Designing a minibinder for GDP-mannose pyrophosphatase

We start with a 72-residue minibinder, built from strands and a helix, that has no reliable placement on its target, GDP-mannose pyrophosphatase from a Candidatus Manganitrophaceae bacterium. Every structure here is predicted, and every verdict on binding is computed from those structures rather than measured.

Target: MLREIYKGKTIHVFSEEVELPNGKTTTLDLVRHPGASAVVPLKTNGHVILVHQYRHATGGYLYEIPAGKLSKNENPEDCAIRETEEEVGYHVGKLQKLSAIFTAPGFCDEVIHLYLGTELTNTAQKLDEDEIIEIIEIPFEDAMTKIINQNIRDAKSIIGLQLAYREAKHQRLI

Starting design: NDYDDDDVLKAATIRLRYKDGSVAQFRIYKKKDGSYSAKGYYYDAEDDEEYEIDLSSKDIDYLKEIHDKIEQ

Computed backbone of the complex, before any changes:
């Protein structure tokens, strides 16, 4: 039995009475999320592009790869291209799928689709709202150092950067 | 295009996106020799034209401070 508790702008919270595989019945708090795409944007000079993102839930700013929620009926690749253009001002000419990750499967069905983005071209995109976006472009090795030093603490960014680093090395992009 | 000068060590960018689709963008480049350079751009959505913004040495000093702050 599924009961909606809260319908927010991004998440839906439900209470569900379920029979588990062990035959026991329990009530679970479940969060539904539309999913997201995230891109590791890699330039030909070996730099990656990160966003200095304010995250109120964590109390401040994080370094993140560009990412955003899927819109209704939007496939993950289109979302990846759109969100990269919106956040860092680059069109991604070539996407490569790296993974799809569950972020908190104990209670949430959010999936983040991770991509390596190459063949970047500057672009402008029209939006409904004004915003200020802080961006850094650094050597891929410096981004890997930020992971080791815990300056990058966002899970999708850590996973995406590590998978992209391996793939970029394999392809000799770096 | 995504191609930058080989002597660039790292860069930072501040983008302001306006609801009419206009964009102001300021990029500051830290060079391998320790010097800085910067570029400013404005895309005017009404004109569908991009303009370069002339930056003074004082503007570059300010952008250098912003670069160093968001690098931390």
């Amino acid at each position: 039995m599924l009961r909606e508790i809260y319908k927010g702008k991004t998440i839906h919270v439900f209470s569900e009475e379920v029979e588990l595989p062990n035959g026991k019945t329990t009530t679970l708090d479940l969060v539904r999320h539309p999913g997201a795409s995230a891109v590791v944007p890699l330039k030909t000079n070996g730099h990656v592009i990160l966003v200095h993102q304010y995250r109120h839930a964590t109390g401040g700013y994080l370094y993140e790869i560009p990412a955003g929620k899927l819109s209704k009926n939007e496939n993950p690749e289109d979302c990846a291209i759109r969100e990269t253009e919106e956040e860092v001002g680059y069109h991604v000419g070539k996407l490569q799928k790296l993974s799809a990750i569950f972020t908190a499967p104990g209670f949430c069905d959010e999936v983040i689709h991770l991509y390596l983005g190459t063949e970047l071209t500057n672009t402008a995109q029209k939006l409904d709202e004004d915003e200020i976006i802080e961006i850094i472009e650094i050597p891929f090795e410096d981004a890997m150092t930020k992971i080791i030093n815990q300056n990058i603490r966002d899970a999708k960014s850590i996973i995406g950067l590590q998978l992209a680093y391996r793939e970029a090395k394999h392809q000799r992009l770096i | 295009n995504d191609y930058d000068d080989d002597d660039v060590l790292k860069a930072a960018t501040i983008r302001l996106r306006y609801k009419d689709g206009s964009v102001a963008q300021f990029r500051i480049y830290k060079k391998k020799d320790g010097s800085y350079s910067a570029k400013g751009y404005y895309y005017d959505a009404e004109d569908d034209e991009e303009y370069e913004i002339d930056l003074s040495s004082k503007d570059i000093d300010y952008l250098k401070e912003i670069h160093d702050k968001i690098e931390q």

Each mutant is compared with the working design, the best so far. All swaps are in the binder.

1. We begin with D2S in a loop and R15L in the first strand, where neither old residue has a dependable contact. The pair is expected to reduce affinity. The binder remains unplaced, so contacts offer no explanation.

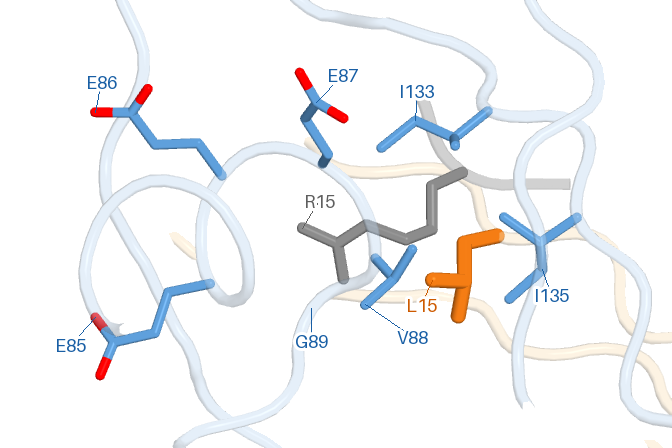
R15L near target Glu86, Val88 and Ile135, with the old side chain gray, the new one orange and the target blue. The close-ups each come from a single predicted structure, whose polar contacts are dashed; the text follows the consensus of the predictions, so the two can differ.

2. Next come R17K in the first strand and I70K in the helix, again with no established partners. Affinity is expected to fall, and no clear pose emerges. Lysine preserves the charge at 17 but adds one in place of a hydrophobic side chain at 70.

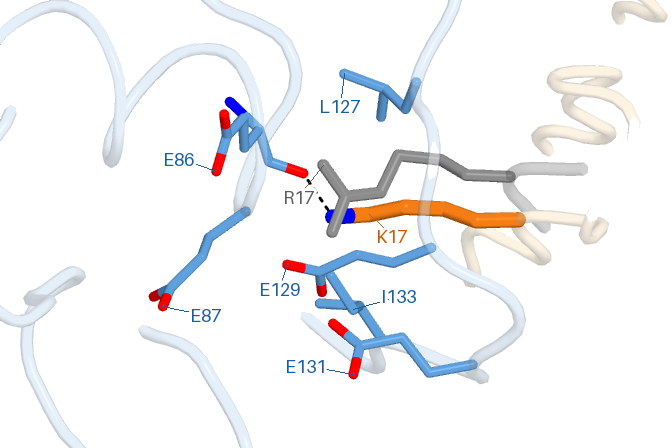
R17K near target Glu129, Glu131 and Ile133.

3. L16Q alone makes a first-strand leucine, so far without a known partner, polar. This is expected to reduce affinity. Position 16 may prefer a hydrophobic residue, though without a pose we cannot see why.

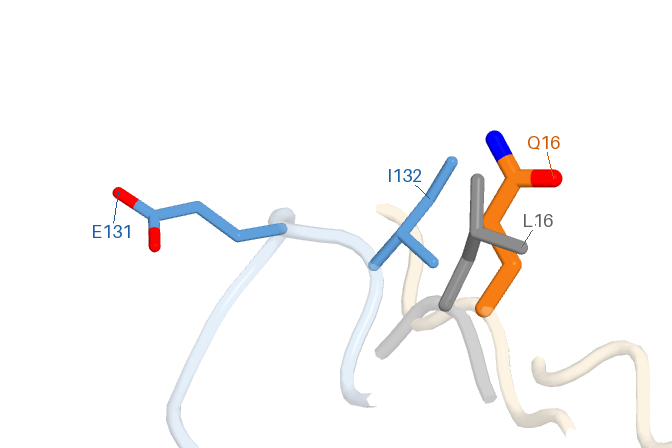
L16Q near target Glu131 and Ile132.

4. R15N comes with G21Y in the second strand; neither old residue has a defined contact. The prediction is weaker binding, with no placement to explain it. The starting sequence remains the working design.

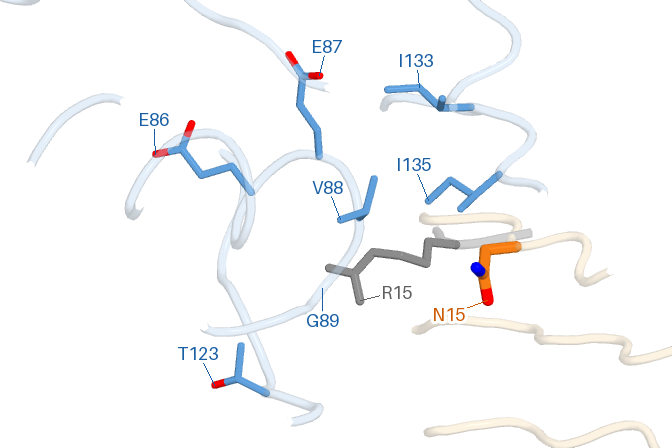
R15N near target Glu86, Val88 and Ile133.

5. R17G removes a strand side chain, while I70L reshapes one in the helix, both still without assigned partners. Together they are expected to enhance affinity, and we carry both forward. A pose now appears. Gly17 forms backbone hydrogen bonds with the target's Asp130 and Glu131. Leu70 rests against target His52, Glu134 and Ile136 and makes a backbone hydrogen bond to Tyr63. Losing the long arginine may let the backbones meet while leucine seats the helix, but we cannot divide the credit.

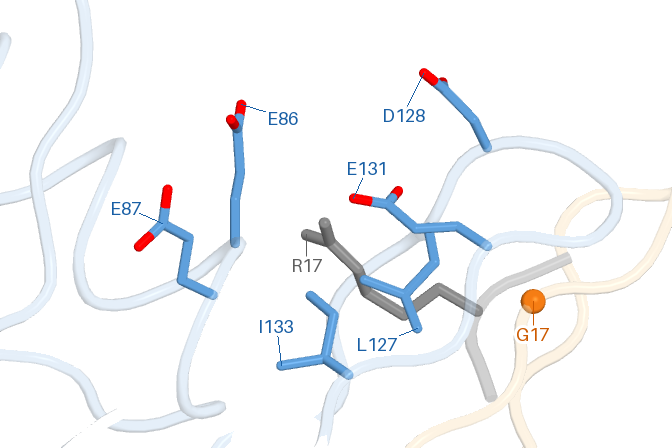
R17G near target Leu127, Glu131 and Ile133.

6. Now take N1Q and A11L. Loop residue Asn1 grazes target Thr121 and Asn122, and strand residue Ala11 pairs its backbone with target Glu137. This mutant is expected to reduce affinity. The pose becomes uncertain, perhaps because leucine crowds the strand pairing.

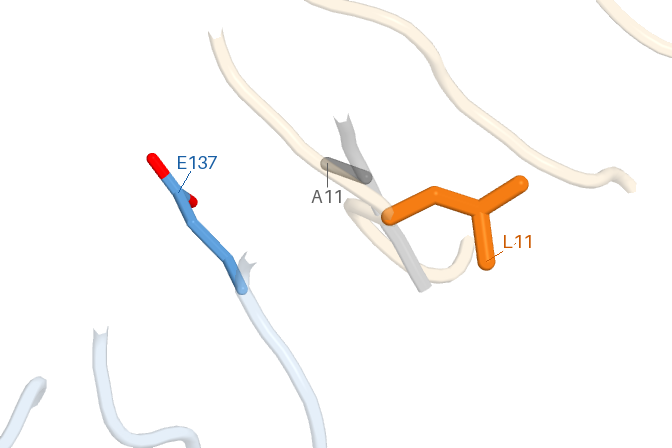
A11L overlaid on the earlier design's pose, beside target Glu137.

7. I14R and L16E put charges into the first strand. Ile14 lightly touches target residues Ile132 to Glu134, and Leu16 packs against Ile132. We expect a large drop in affinity. The binder loses its placement, plausibly because charged groups cover Ile132 poorly. That fits the earlier result with glutamine at 16.

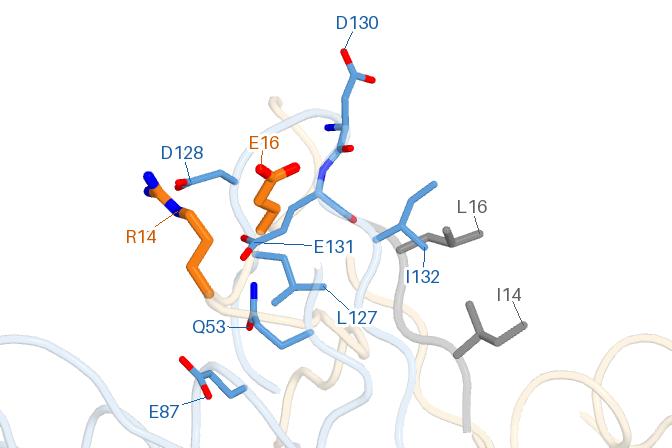
I14R and L16E overlaid on the earlier design's pose, near target Asp130, Glu131 and Ile132.

8. L9Y and Q25E alter the first and second strands. Leu9 brushes target His47 and Pro139, and Gln25 just reaches target Asn122. The combination is expected to reduce affinity sharply, and no dependable pose survives. Such light contacts hardly explain the loss, although added negative charge may suit this acidic surface poorly.

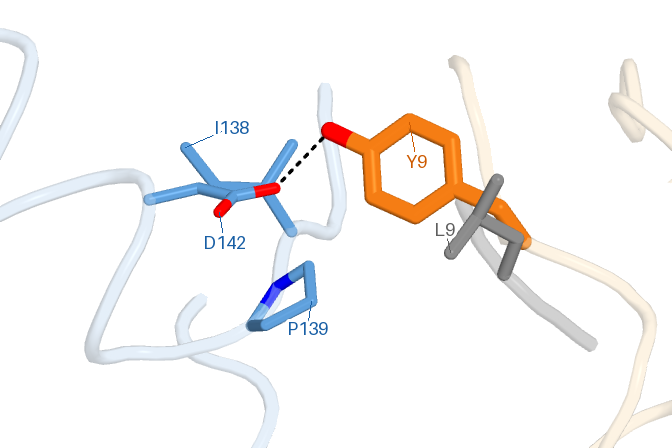
L9Y near target Ile138, Pro139 and Asp142.

9. Consider K19R with L70Y. Loop residue Lys19 lies against target Glu129, and Leu70 sits among target His52, Glu134 and Ile136. Predicted affinity falls steeply. The placement dissolves; a tyrosine ring may be too bulky for the leucine's site, though the loop swap could contribute.

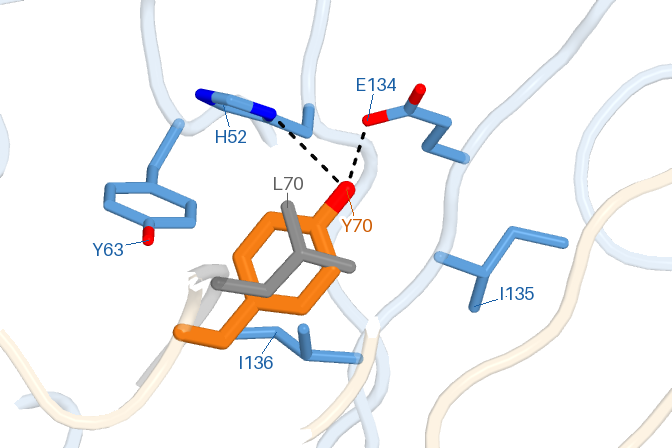
L70Y near target His52, Tyr63, Glu134 and Ile136.

10. R15Y is paired with Q72L at the binder's tip, where Gln72 skims target Tyr63, Lys146 and Asn151. Arg15 hydrogen-bonds to the backbone of target Glu86, packs against Val88, Leu127 and Ile135, and pairs its backbone with Ile133. These swaps are expected to reduce affinity greatly, leaving no clear pose. Tyrosine probably cannot match arginine's flexible stem and hydrogen-bonding tip.

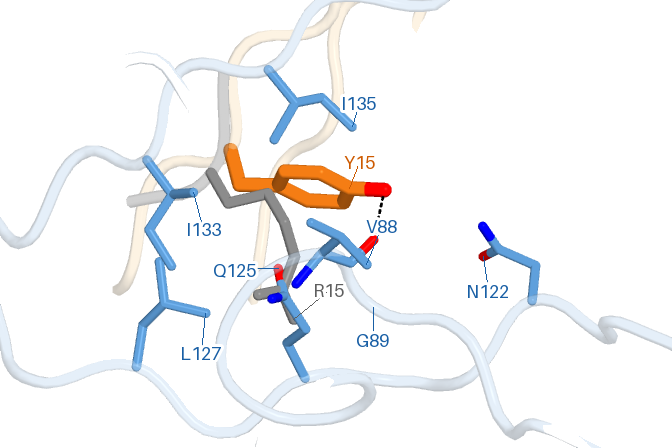
R15Y near target Val88, Leu127 and Ile135.

11. R15N returns, now with V23H. Arg15 holds the contacts just described, while Val23, in the second strand, leans on target Lys126 and Leu127. Much weaker binding is expected, and the binder is again unplaced. Asparagine may be too short to reach Glu86, and histidine too polar for Leu127.

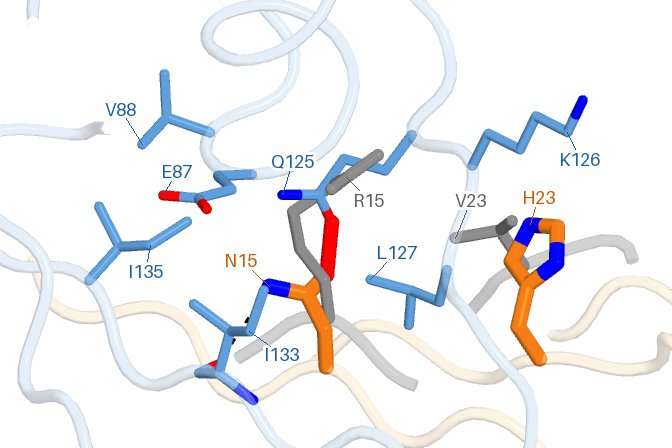
R15N and V23H near target Val88, Lys126, Leu127 and Ile135.

12. K30L and E71L introduce leucines. Lys30, in the second strand, has no steady partner, and helix residue Glu71 only grazes target Lys146. The pair is expected to enhance affinity and joins the working design. Leu71 packs against target Ile136, while Leu30 makes no lasting contact. The new hydrophobic packing may account for the gain, even though binder Leu70 slips off Ile136 and binder Arg27 loses a hydrogen bond to target Tyr90.

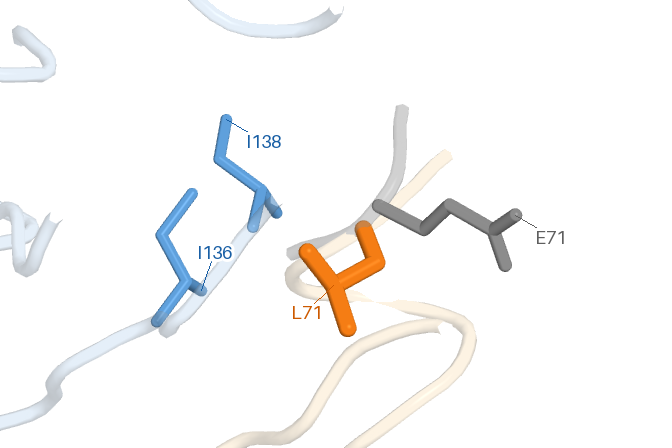
E71L near target Ile136 and Ile138.

13. E50T changes a fourth-strand residue that has no persistent target contact. We expect enhanced affinity, so we keep it. Thr50 also stays clear of the target, but binder Tyr3 now packs against target Tyr90 and Asn122, hydrogen-bonding to the latter. Binder Asp4 loses both a salt bridge with target Lys43 and an unfavorable approach to Glu137. The effect seems indirect, perhaps through threonine's preference for strands or the removal of negative charge.

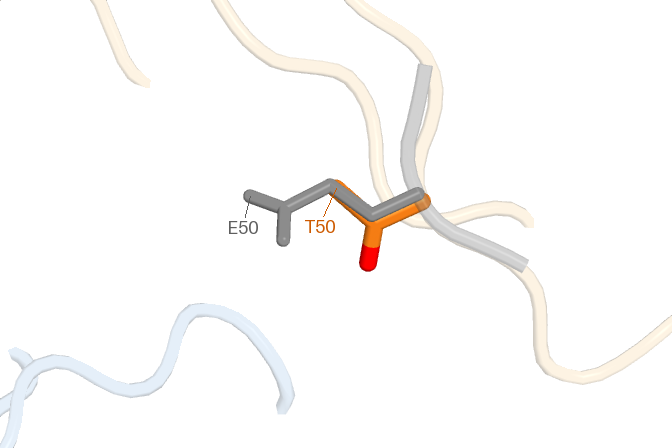
E50T, with no target residue close enough to be drawn.

14. D68N and K69R are neighbors in the helix. Asp68 has no steady partner, and Lys69 lightly contacts target Tyr63. This mutant is expected to enhance affinity and becomes the working design. Arg69 forms a salt bridge with target Glu134, while Asn68 stays out of contact. Both the bridge and the lost negative charge could help against an acidic surface.

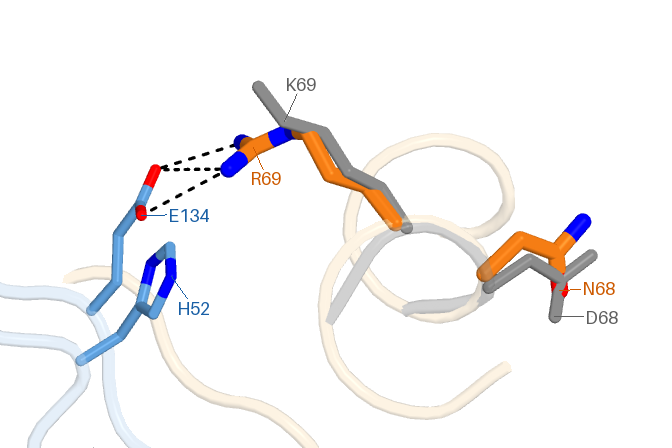
K69R and D68N near target His52 and Glu134.

15. Here we combine R15M and K19R. Arg15 bonds to the target's Glu86 backbone and packs against Val88, Gly89 and Ile135, while Lys19 now lies on target Asp130. The expected result is a large loss of affinity. Met15 keeps the backbone pairing with Ile133 and packs against Val88, Gln125, Ile133 and Ile135, but cannot supply the bond to Glu86. Arg19 shifts to Glu129, and binder Tyr3 lets go of target Asn122. Packing alone seems insufficient at 15, although the loop swap may share the blame.

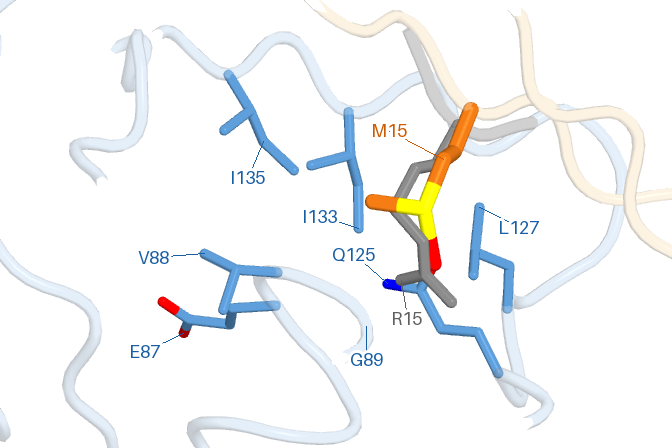
R15M near target Val88, Gln125, Ile133 and Ile135.

16. R27L accompanies L70Y. Arg27, in the second strand, forms a salt bridge with target Glu137, close to the like-charged Lys43. Leu70 again touches target His52, Tyr63, Glu134 and Ile136. The swaps are expected to reduce affinity severely. No reliable pose remains, possibly because the bridge is gone and tyrosine overfills its site.

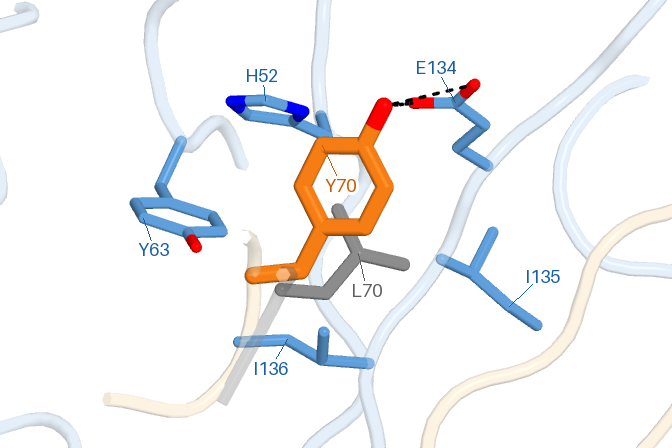
L70Y near target His52, Tyr63, Glu134 and Ile136.

The best design is therefore mutant 14, carrying R17G, K30L, E50T, D68N, K69R, I70L and E71L. Its interface is confidently modelled, and its predicted binding is far better than at the start.

Final design: NDYDDDDVLKAATIRLGYKDGSVAQFRIYLKKDGSYSAKGYYYDAEDDETYEIDLSSKDIDYLKEIHNRLLQ

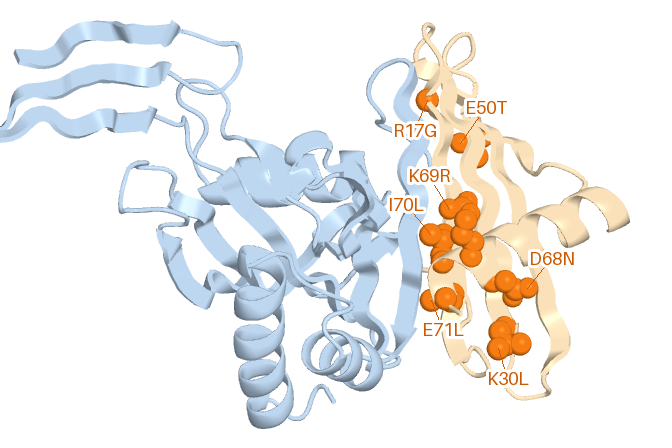
The final complex, with the target pale blue, the binder pale orange and side chains that differ from the start as orange spheres.

So what does this target want? The predictions favor a binder strand running along target Asp130 to Glu137, held by backbone hydrogen bonds from Ala11, Thr13, Arg15 and Gly17. They favor small residues at 11 and 17, hydrophobic ones at 14 and 16 over target Ile132, and arginine at 15, which both packs and reaches the Glu86 backbone.

Around that strand, they favor leucines at 70 and 71 against target Ile136, and arginines at 27 and 69 opposite Glu137 and Glu134. Binder Val23 covers target Leu127, while Tyr3 and Gln25 hydrogen-bond to Asn122. They disfavor replacing Arg15, polar residues at 16, tyrosine at 70 and, more tentatively, added negative charge. Most swaps came in pairs, so these preferences for individual positions remain inferences.